Side-chain replacements in a minibinder against a PTS EIIB type-3 domain

The starting design is a helical minibinder of 74 residues, modelled against a PTS EIIB type-3 domain-containing protein from Bacillota.

Target sequence: MKAIILCSWGATSSSLAKNVNDEAKKQNIDLEVDAGSTIDFKKKANNYDVALLEPQIRHLKKEIEEIGEKHNVKIDLIDMQAFATFNGKKVLDQILNLFKK

Starting binder sequence: SSPEERRIAREARRIARRMTRAQIREALGALYDDDDIDLLERILDGAERAGDRATEDTVLVMMHEPLVNYAANN

Predicted complex (target, then binder):
Amino acid sequence: MKAIILCSWGATSSSLAKNVNDEAKKQNIDLEVDAGSTIDFKKKANNYDVALLEPQIRHLKKEIEEIGEKHNVKIDLIDMQAFATFNGKKVLDQILNLFKK
Amino acid sequence: SSPEERRIAREARRIARRMTRAQIREALGALYDDDDIDLLERILDGAERAGDRATEDTVLVMMHEPLVNYAANN
Repeated sequence: MKAIILCSWGATSSSLAKNVNDEAKKQNIDLEVDAGSTIDFKKKANNYDVALLEPQIRHLKKEIEEIGEKHNVKIDLIDMQAFATFNGKKVLDQILNLFKK
Repeated sequence: SSPEERRIAREARRIARRMTRAQIREALGALYDDDDIDLLERILDGAERAGDRATEDTVLVMMHEPLVNYAANN
């Protein structure tokens, strides 16, 4: 399973992606999470099962959802509290819940 | 926080210091609903009290664009 956190700025999303990857390894879950731009996602959408948007780029959600429908990628906004506090476990749970749908 | 995120957070704080709470909420309403605004305010208050600079800067970055846009139009 592969997911991406979409950002306008790299540092916060990279730190959060690392925390999610660490938690997945701790729980023995086969998940790899990248951090990247919406441009990267548009080029590589087929590589992902889930894409989560940073809250501050929520205005792009509709555009990203259209791309996700074409490539069978589940899309959501990152839980705002989990993003602001770097909570890797909560974001991991969000990704897994999207998979169940 | 990266140096760029710290610069953005400082700008957001500078703009917000010149605004009332009602004006800040009006500005944030361009991007966030009331529940989100309430949550951002609570997280920011908590981070400031705890000295959690990373969380404080992250919340300020999340607020930055709507604050800048409000200041430019008002």

All structures and outcomes here come from computation, and none from measurement.

In binder helix 1, Glu4 and Ile8 lie against target Trp9, while Glu5 hydrogen-bonds to target Thr12. Leu31 of helix 2 rests on target Gln56 and Arg58. The binder's loop residue Tyr32 joins Asp36, Leu39 and Leu40 of helix 3 around target Met80, and Asp36 also forms a salt bridge with target Arg58. Further along helix 3, Ile43 meets target Gln81 and Ala84. From helix 4, Thr58 contacts target Phe83, and Met62 reaches target Pro55, Met80 and Phe83.

Each mutant is made from, and compared with, the best design so far, called the template.

1. Replacing tyrosine 32 with glutamine appears highly detrimental to predicted binding. In the template, the aromatic side chain lies against target Met80. The mutant cannot be placed on the target with confidence, so its contacts are unknown. A reasonable inference is that a flexible amide cannot supply the broad surface that a ring offers methionine.

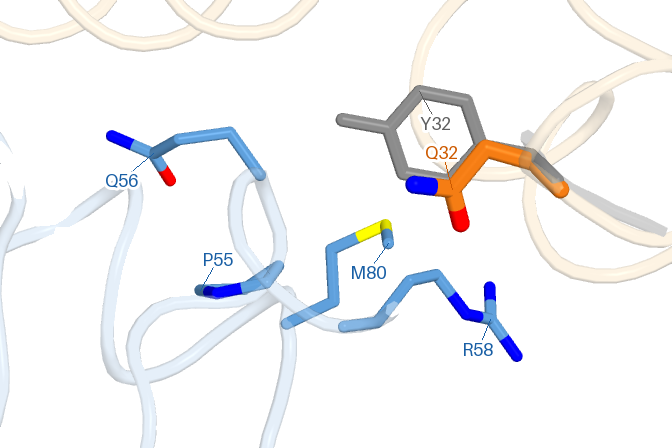
Tyrosine 32 to glutamine, laid onto the template's pose, with the old side chain gray, the new one orange, and target Pro55, Gln56, Arg58 and Met80 blue. Here and below, any dashes link polar atoms that lie close in one sampled model; only those that persist from model to model count as bonds in the text.

2. The binder with valine 59 changed to threonine is a stronger predicted hit than the template. Both side chains only graze target Ala84, so the local contact does not explain the gain. Binder Thr55 and Met62 now pack against Ala84, however, suggesting that helix 4 settles a little differently. This mutant becomes the template.

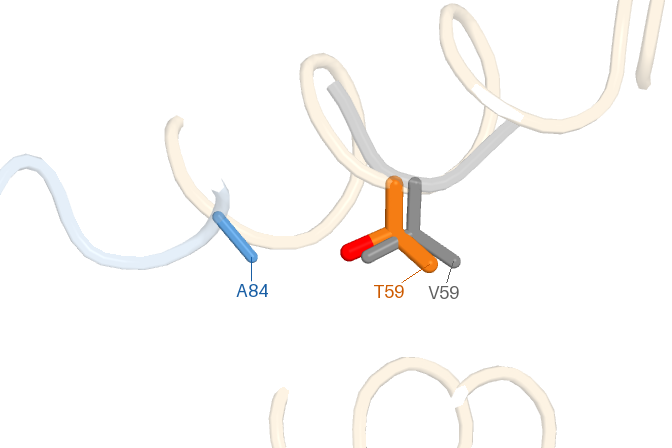
Valine 59 to threonine, beside target Ala84.

3. Methionine 62 to tyrosine is predicted to be strongly affinity-reducing. Met62 fits among target Pro55, Met80, Phe83 and Ala84, whereas the mutant yields no reliable bound arrangement. Methionine can bend to follow an uneven nonpolar surface, and a rigid ring with a polar tip probably cannot fit the same space. Met62 stays.

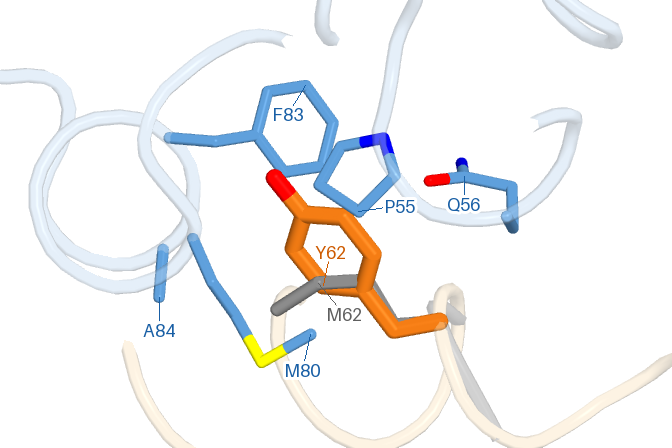
Methionine 62 to tyrosine, laid onto the template's pose among target Pro55, Gln56, Met80, Phe83 and Ala84.

4. With glutamate 5 changed to alanine, the binder is expected to attach more firmly. Glu5 packs against target Thr12 and hydrogen-bonds to it, while Ala5 hardly reaches it. The lost contacts do not account for an improvement. Perhaps the hydrogen bond fails to repay the cost of drawing a carboxylate out of water, or alanine steadies helix 1. Ala5 is carried forward.

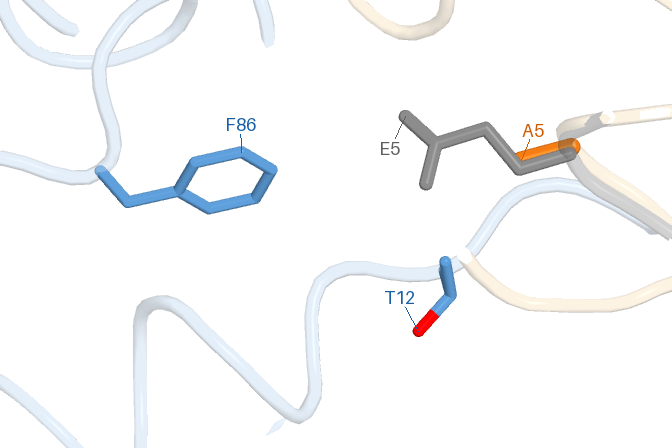
Glutamate 5 to alanine, with target Thr12 and Phe86.

5. Tyrosine 32 to asparagine appears very damaging to modelled binding. In the present template, Tyr32 lies against both Arg58 and Met80 of the target, and with asparagine the binder's placement is uncertain. Two amides of different length have now fared alike, which supports the inference that the large aromatic surface matters. Tyr32 is retained.

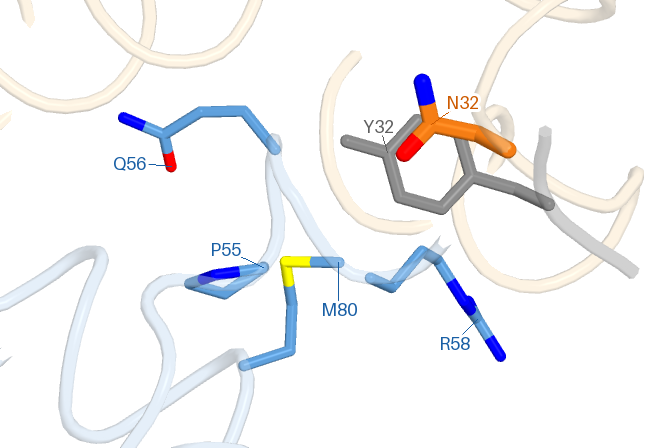
Tyrosine 32 to asparagine, with target Pro55, Gln56, Arg58 and Met80.

6. Changing leucine 31 to phenylalanine gives a far weaker predicted hit than the template. Leu31 sits against target Gln56 and Arg58, but Phe31 only brushes Arg58 and His59. A new contact between binder Glu4 and target Ala11 does not compensate. The flat ring seems to match this surface less well than the branched leucine, which is kept.

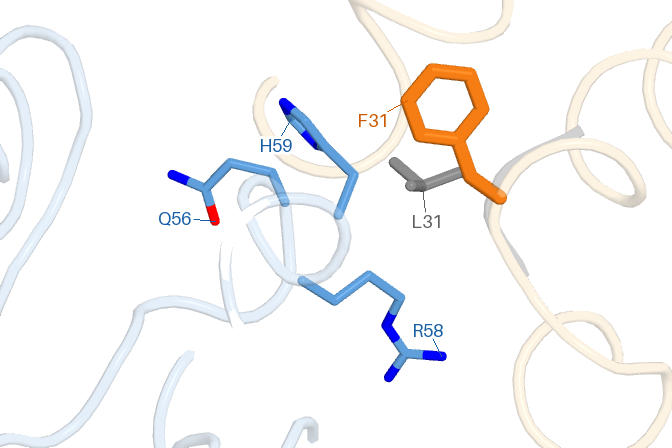
Leucine 31 to phenylalanine, near target Gln56, Arg58 and His59.

7. Aspartate 52 to asparagine and threonine 58 to alanine are together computed to be affinity-enhancing. Loop position 52 loses a negative charge but has no persistent target contact in either form. Thr58 touches target Phe83, Ala84 and Phe86; Ala58 keeps Ala84 and Phe86, and binder Glu4 gains a contact with target Ala11. A small, helix-favoring residue may sit more comfortably here, but neither replacement can be credited alone. Both enter the template.

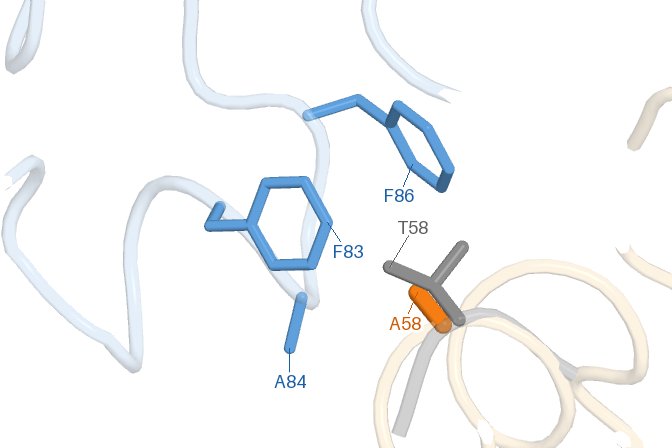
Threonine 58 to alanine, facing target Phe83, Ala84 and Phe86.

8. With isoleucine 43 changed to valine, the binder is predicted to attach much less firmly. Ile43 packs against target Gln81 and Ala84, while valine, one carbon smaller, retains only a glancing contact with Ala84. Binder Met62 also loses its contact with target Met80, suggesting that inadequate reach here loosens the neighboring packing. The template is unchanged.

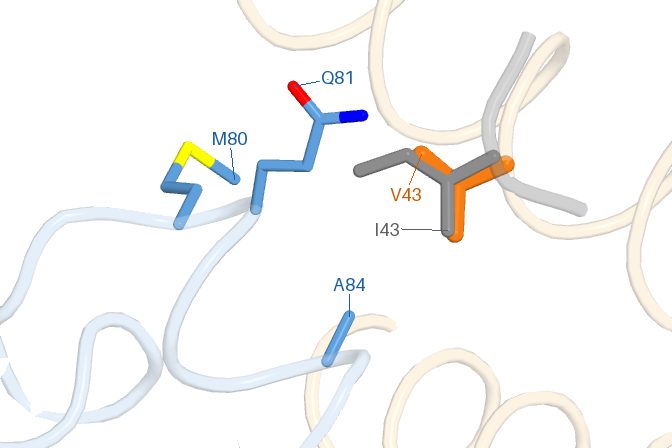
Isoleucine 43 to valine, with target Met80, Gln81 and Ala84.

9. Isoleucine 43 to tryptophan appears strongly detrimental to computed binding. Trp43 keeps the contacts with target Gln81 and Ala84 and adds Met80, so the contacts alone do not explain the loss. The bulky indole may crowd a region already occupied by other binder side chains. Touching more of the target need not mean fitting it better, and the mutant is set aside.

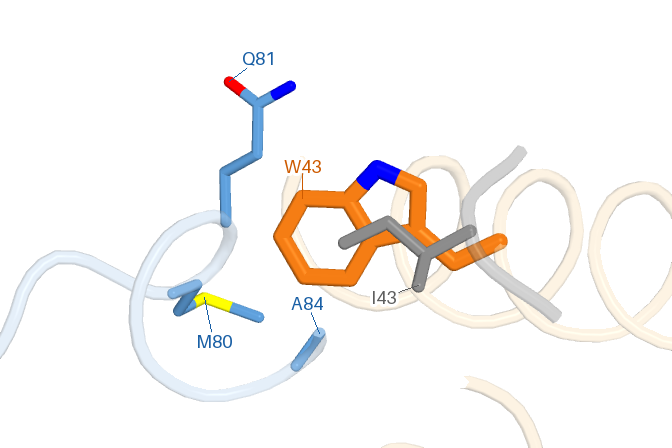
Isoleucine 43 to tryptophan, with target Met80, Gln81 and Ala84.

10. The binder with isoleucine 43 changed to leucine is a stronger predicted hit than the template. Leu43 meets the same target residues, Gln81 and Ala84, while binder Met62 gives up its contact with Ala84. Leucine matches isoleucine in size but branches further from the backbone and generally suits a helix better. Taken with valine and tryptophan, this suggests that the site needs intermediate bulk and is also sensitive to shape. Leu43 joins the template.

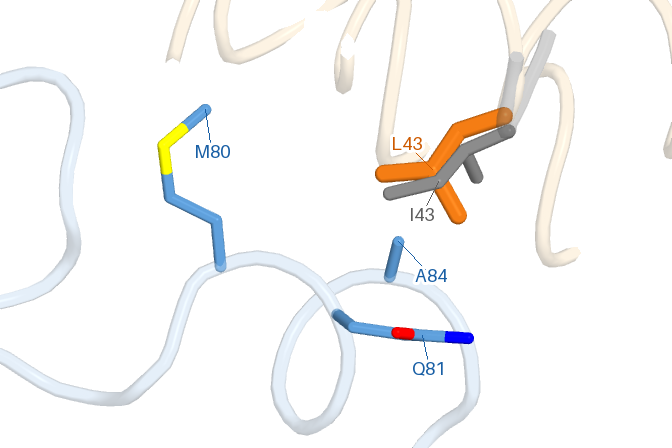
Isoleucine 43 to leucine, with target Met80, Gln81 and Ala84.

11. Alanine 58 to leucine, combined with methionine 62 to leucine, is predicted to be sharply affinity-reducing. Leu58 adds target Phe83 to the existing contacts with Ala84 and Phe86. Leu62 keeps target Pro55, Met80 and Phe83 and adds Gln56. Since neither position loses a partner, crowding by the branched side chains is a possible cause, though their separate effects are unknown. Neither replacement is kept.

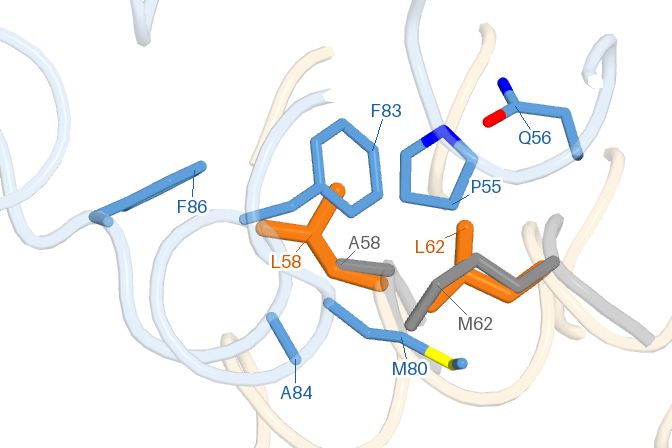
Alanine 58 to leucine and methionine 62 to leucine, with target Pro55, Gln56, Met80, Phe83, Ala84 and Phe86.

12. With glutamate 56 changed to valine, the binder is expected to attach about as firmly as before. Neither side chain at this helix 4 position makes lasting contact with the target, which probably explains why exchanging a charge for a nonpolar group matters so little. The template keeps Glu56.

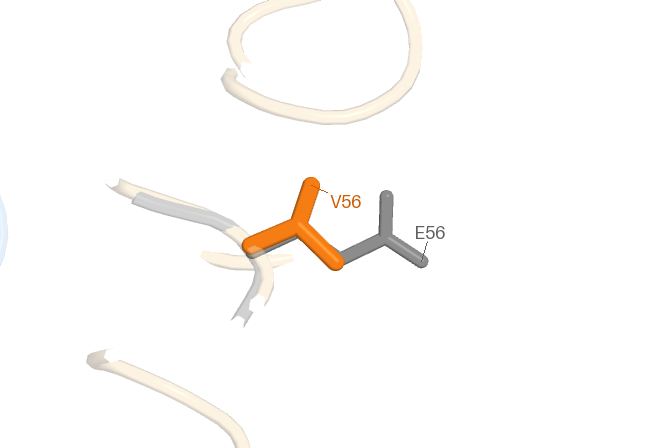
Glutamate 56 to valine, with no target residue near enough to be drawn.

13. Glycine 51 to serine, together with glutamate 65 to glycine, appears inconsequential for predicted binding. Loop position 51 has no stable partner on the target before or after. The faint contact between Glu65 and target His59 disappears, while binder Leu31 comes to rest against His59. Both replaced positions seem peripheral, although opposing effects could cancel. The template stands.

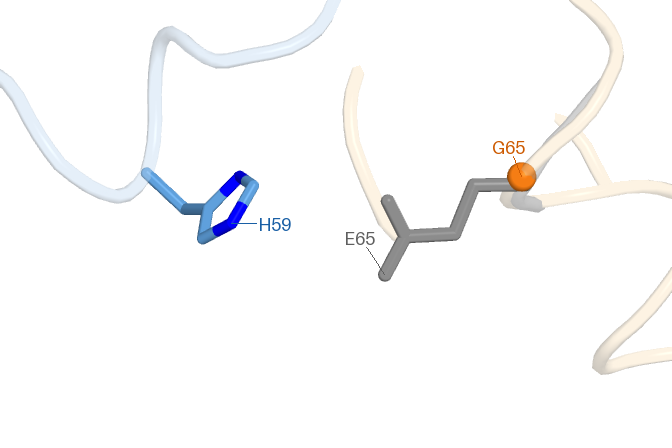
Glutamate 65 to glycine, near target His59.

14. Changing leucine 40 to methionine gives a predicted hit comparable to the template. Each side chain lies against target Met80, and their similar size and nonpolar character presumably let them do the same job. Leu40 remains.

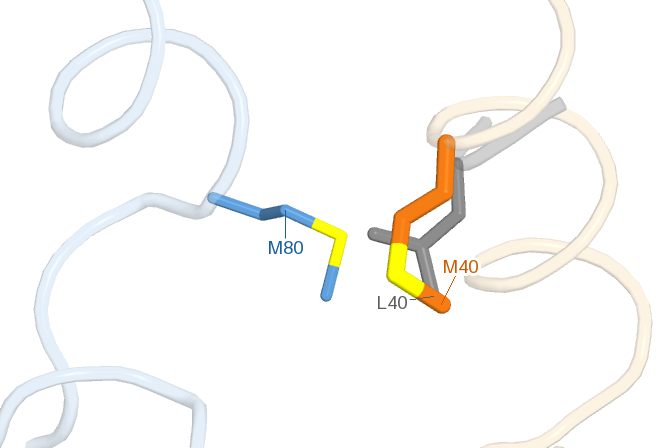
Leucine 40 to methionine, beside target Met80.

15. Glutamate 65 to isoleucine is computed to be roughly affinity-neutral. Glu65 skims target His59, and Ile65 makes only marginal contact with Gln56 and His59. As with the mutant containing glycine here, the result suggests a rim position that contributes little. The replacement is not carried forward.

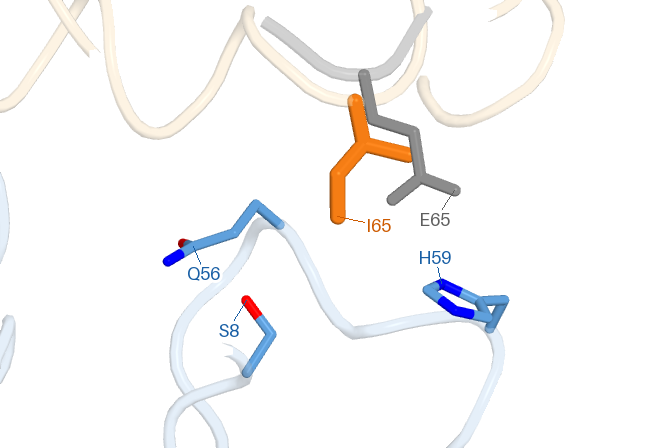
Glutamate 65 to isoleucine, with target Ser8, Gln56 and His59.

16. With aspartate 36 changed to tyrosine, the binder is predicted to attach far less firmly. Asp36 forms a salt bridge with target Arg58 and lies against Met80, whereas the mutant has no dependable modelled position. Tyrosine removes the complementary charge and adds considerable bulk, and either could be responsible. Asp36 is retained.

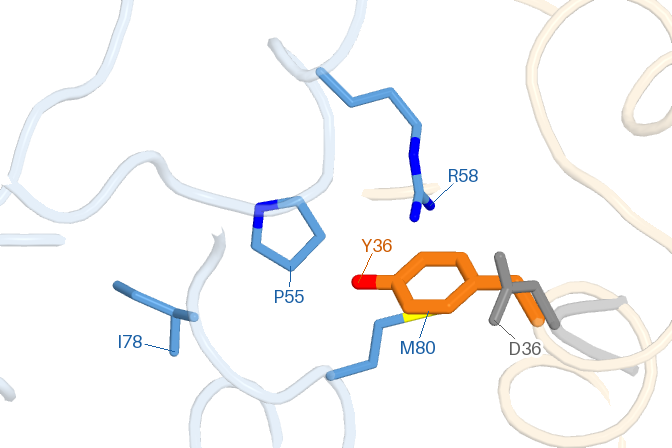
Aspartate 36 to tyrosine, laid onto the template's pose near target Pro55, Arg58, Ile78 and Met80.

The best design overall is mutant 10: SSPEARRIAREARRIARRMTRAQIREALGALYDDDDIDLLERLLDGAERAGNRATEDATLVMMHEPLVNYAANN

It differs from the start by glutamate 5 to alanine, isoleucine 43 to leucine, aspartate 52 to asparagine, threonine 58 to alanine and valine 59 to threonine. Its predicted binding is far better than that of the starting design, and its interface is modelled with confidence.

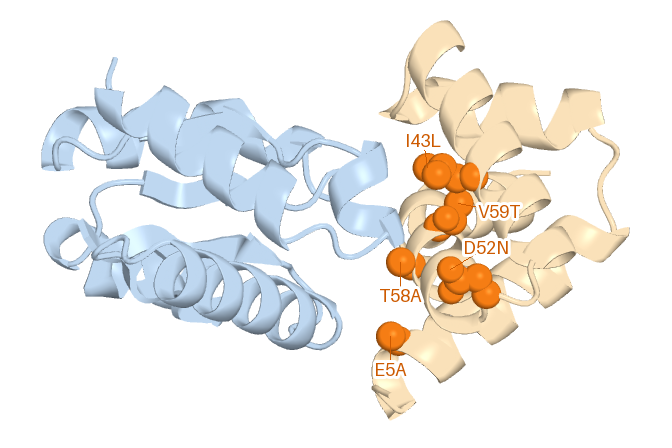
The final complex, with the target pale blue, the binder pale orange, and side chains that differ from the start as orange spheres.

The predictions favor a binder that surrounds target Met80 with well-fitted side chains while pairing target Arg58 with a negative charge. On the binder, this means an aromatic Tyr32, a short acidic Asp36, and nonpolar residues at 39 and 40, with leucine or methionine serving at 40. Flexible Met62 is favored against target Pro55, Met80 and Phe83. Leucine is the preferred residue among those tried at binder position 31, against target Gln56 and Arg58, and at 43, against target Gln81 and Ala84.

Around target Ala84 and Phe86, the favored design presents small residues: Ala54, Ala58 and Thr55, the last hydrogen-bonded to the Ala84 backbone. Threonine is preferred to valine at nearby binder position 59. At the binder's amino end, Ser2 and Glu4 meet target Ala11, Ile8 covers target Trp9, and alanine is preferred to glutamate at 5. Binder positions 51, 56 and 65 seem tolerant. The predictions argue against amides at 32, against aromatic replacements like those tried at 31, 36, 43 and 62, against shortening 43, and against placing leucines at 58 and 62 together.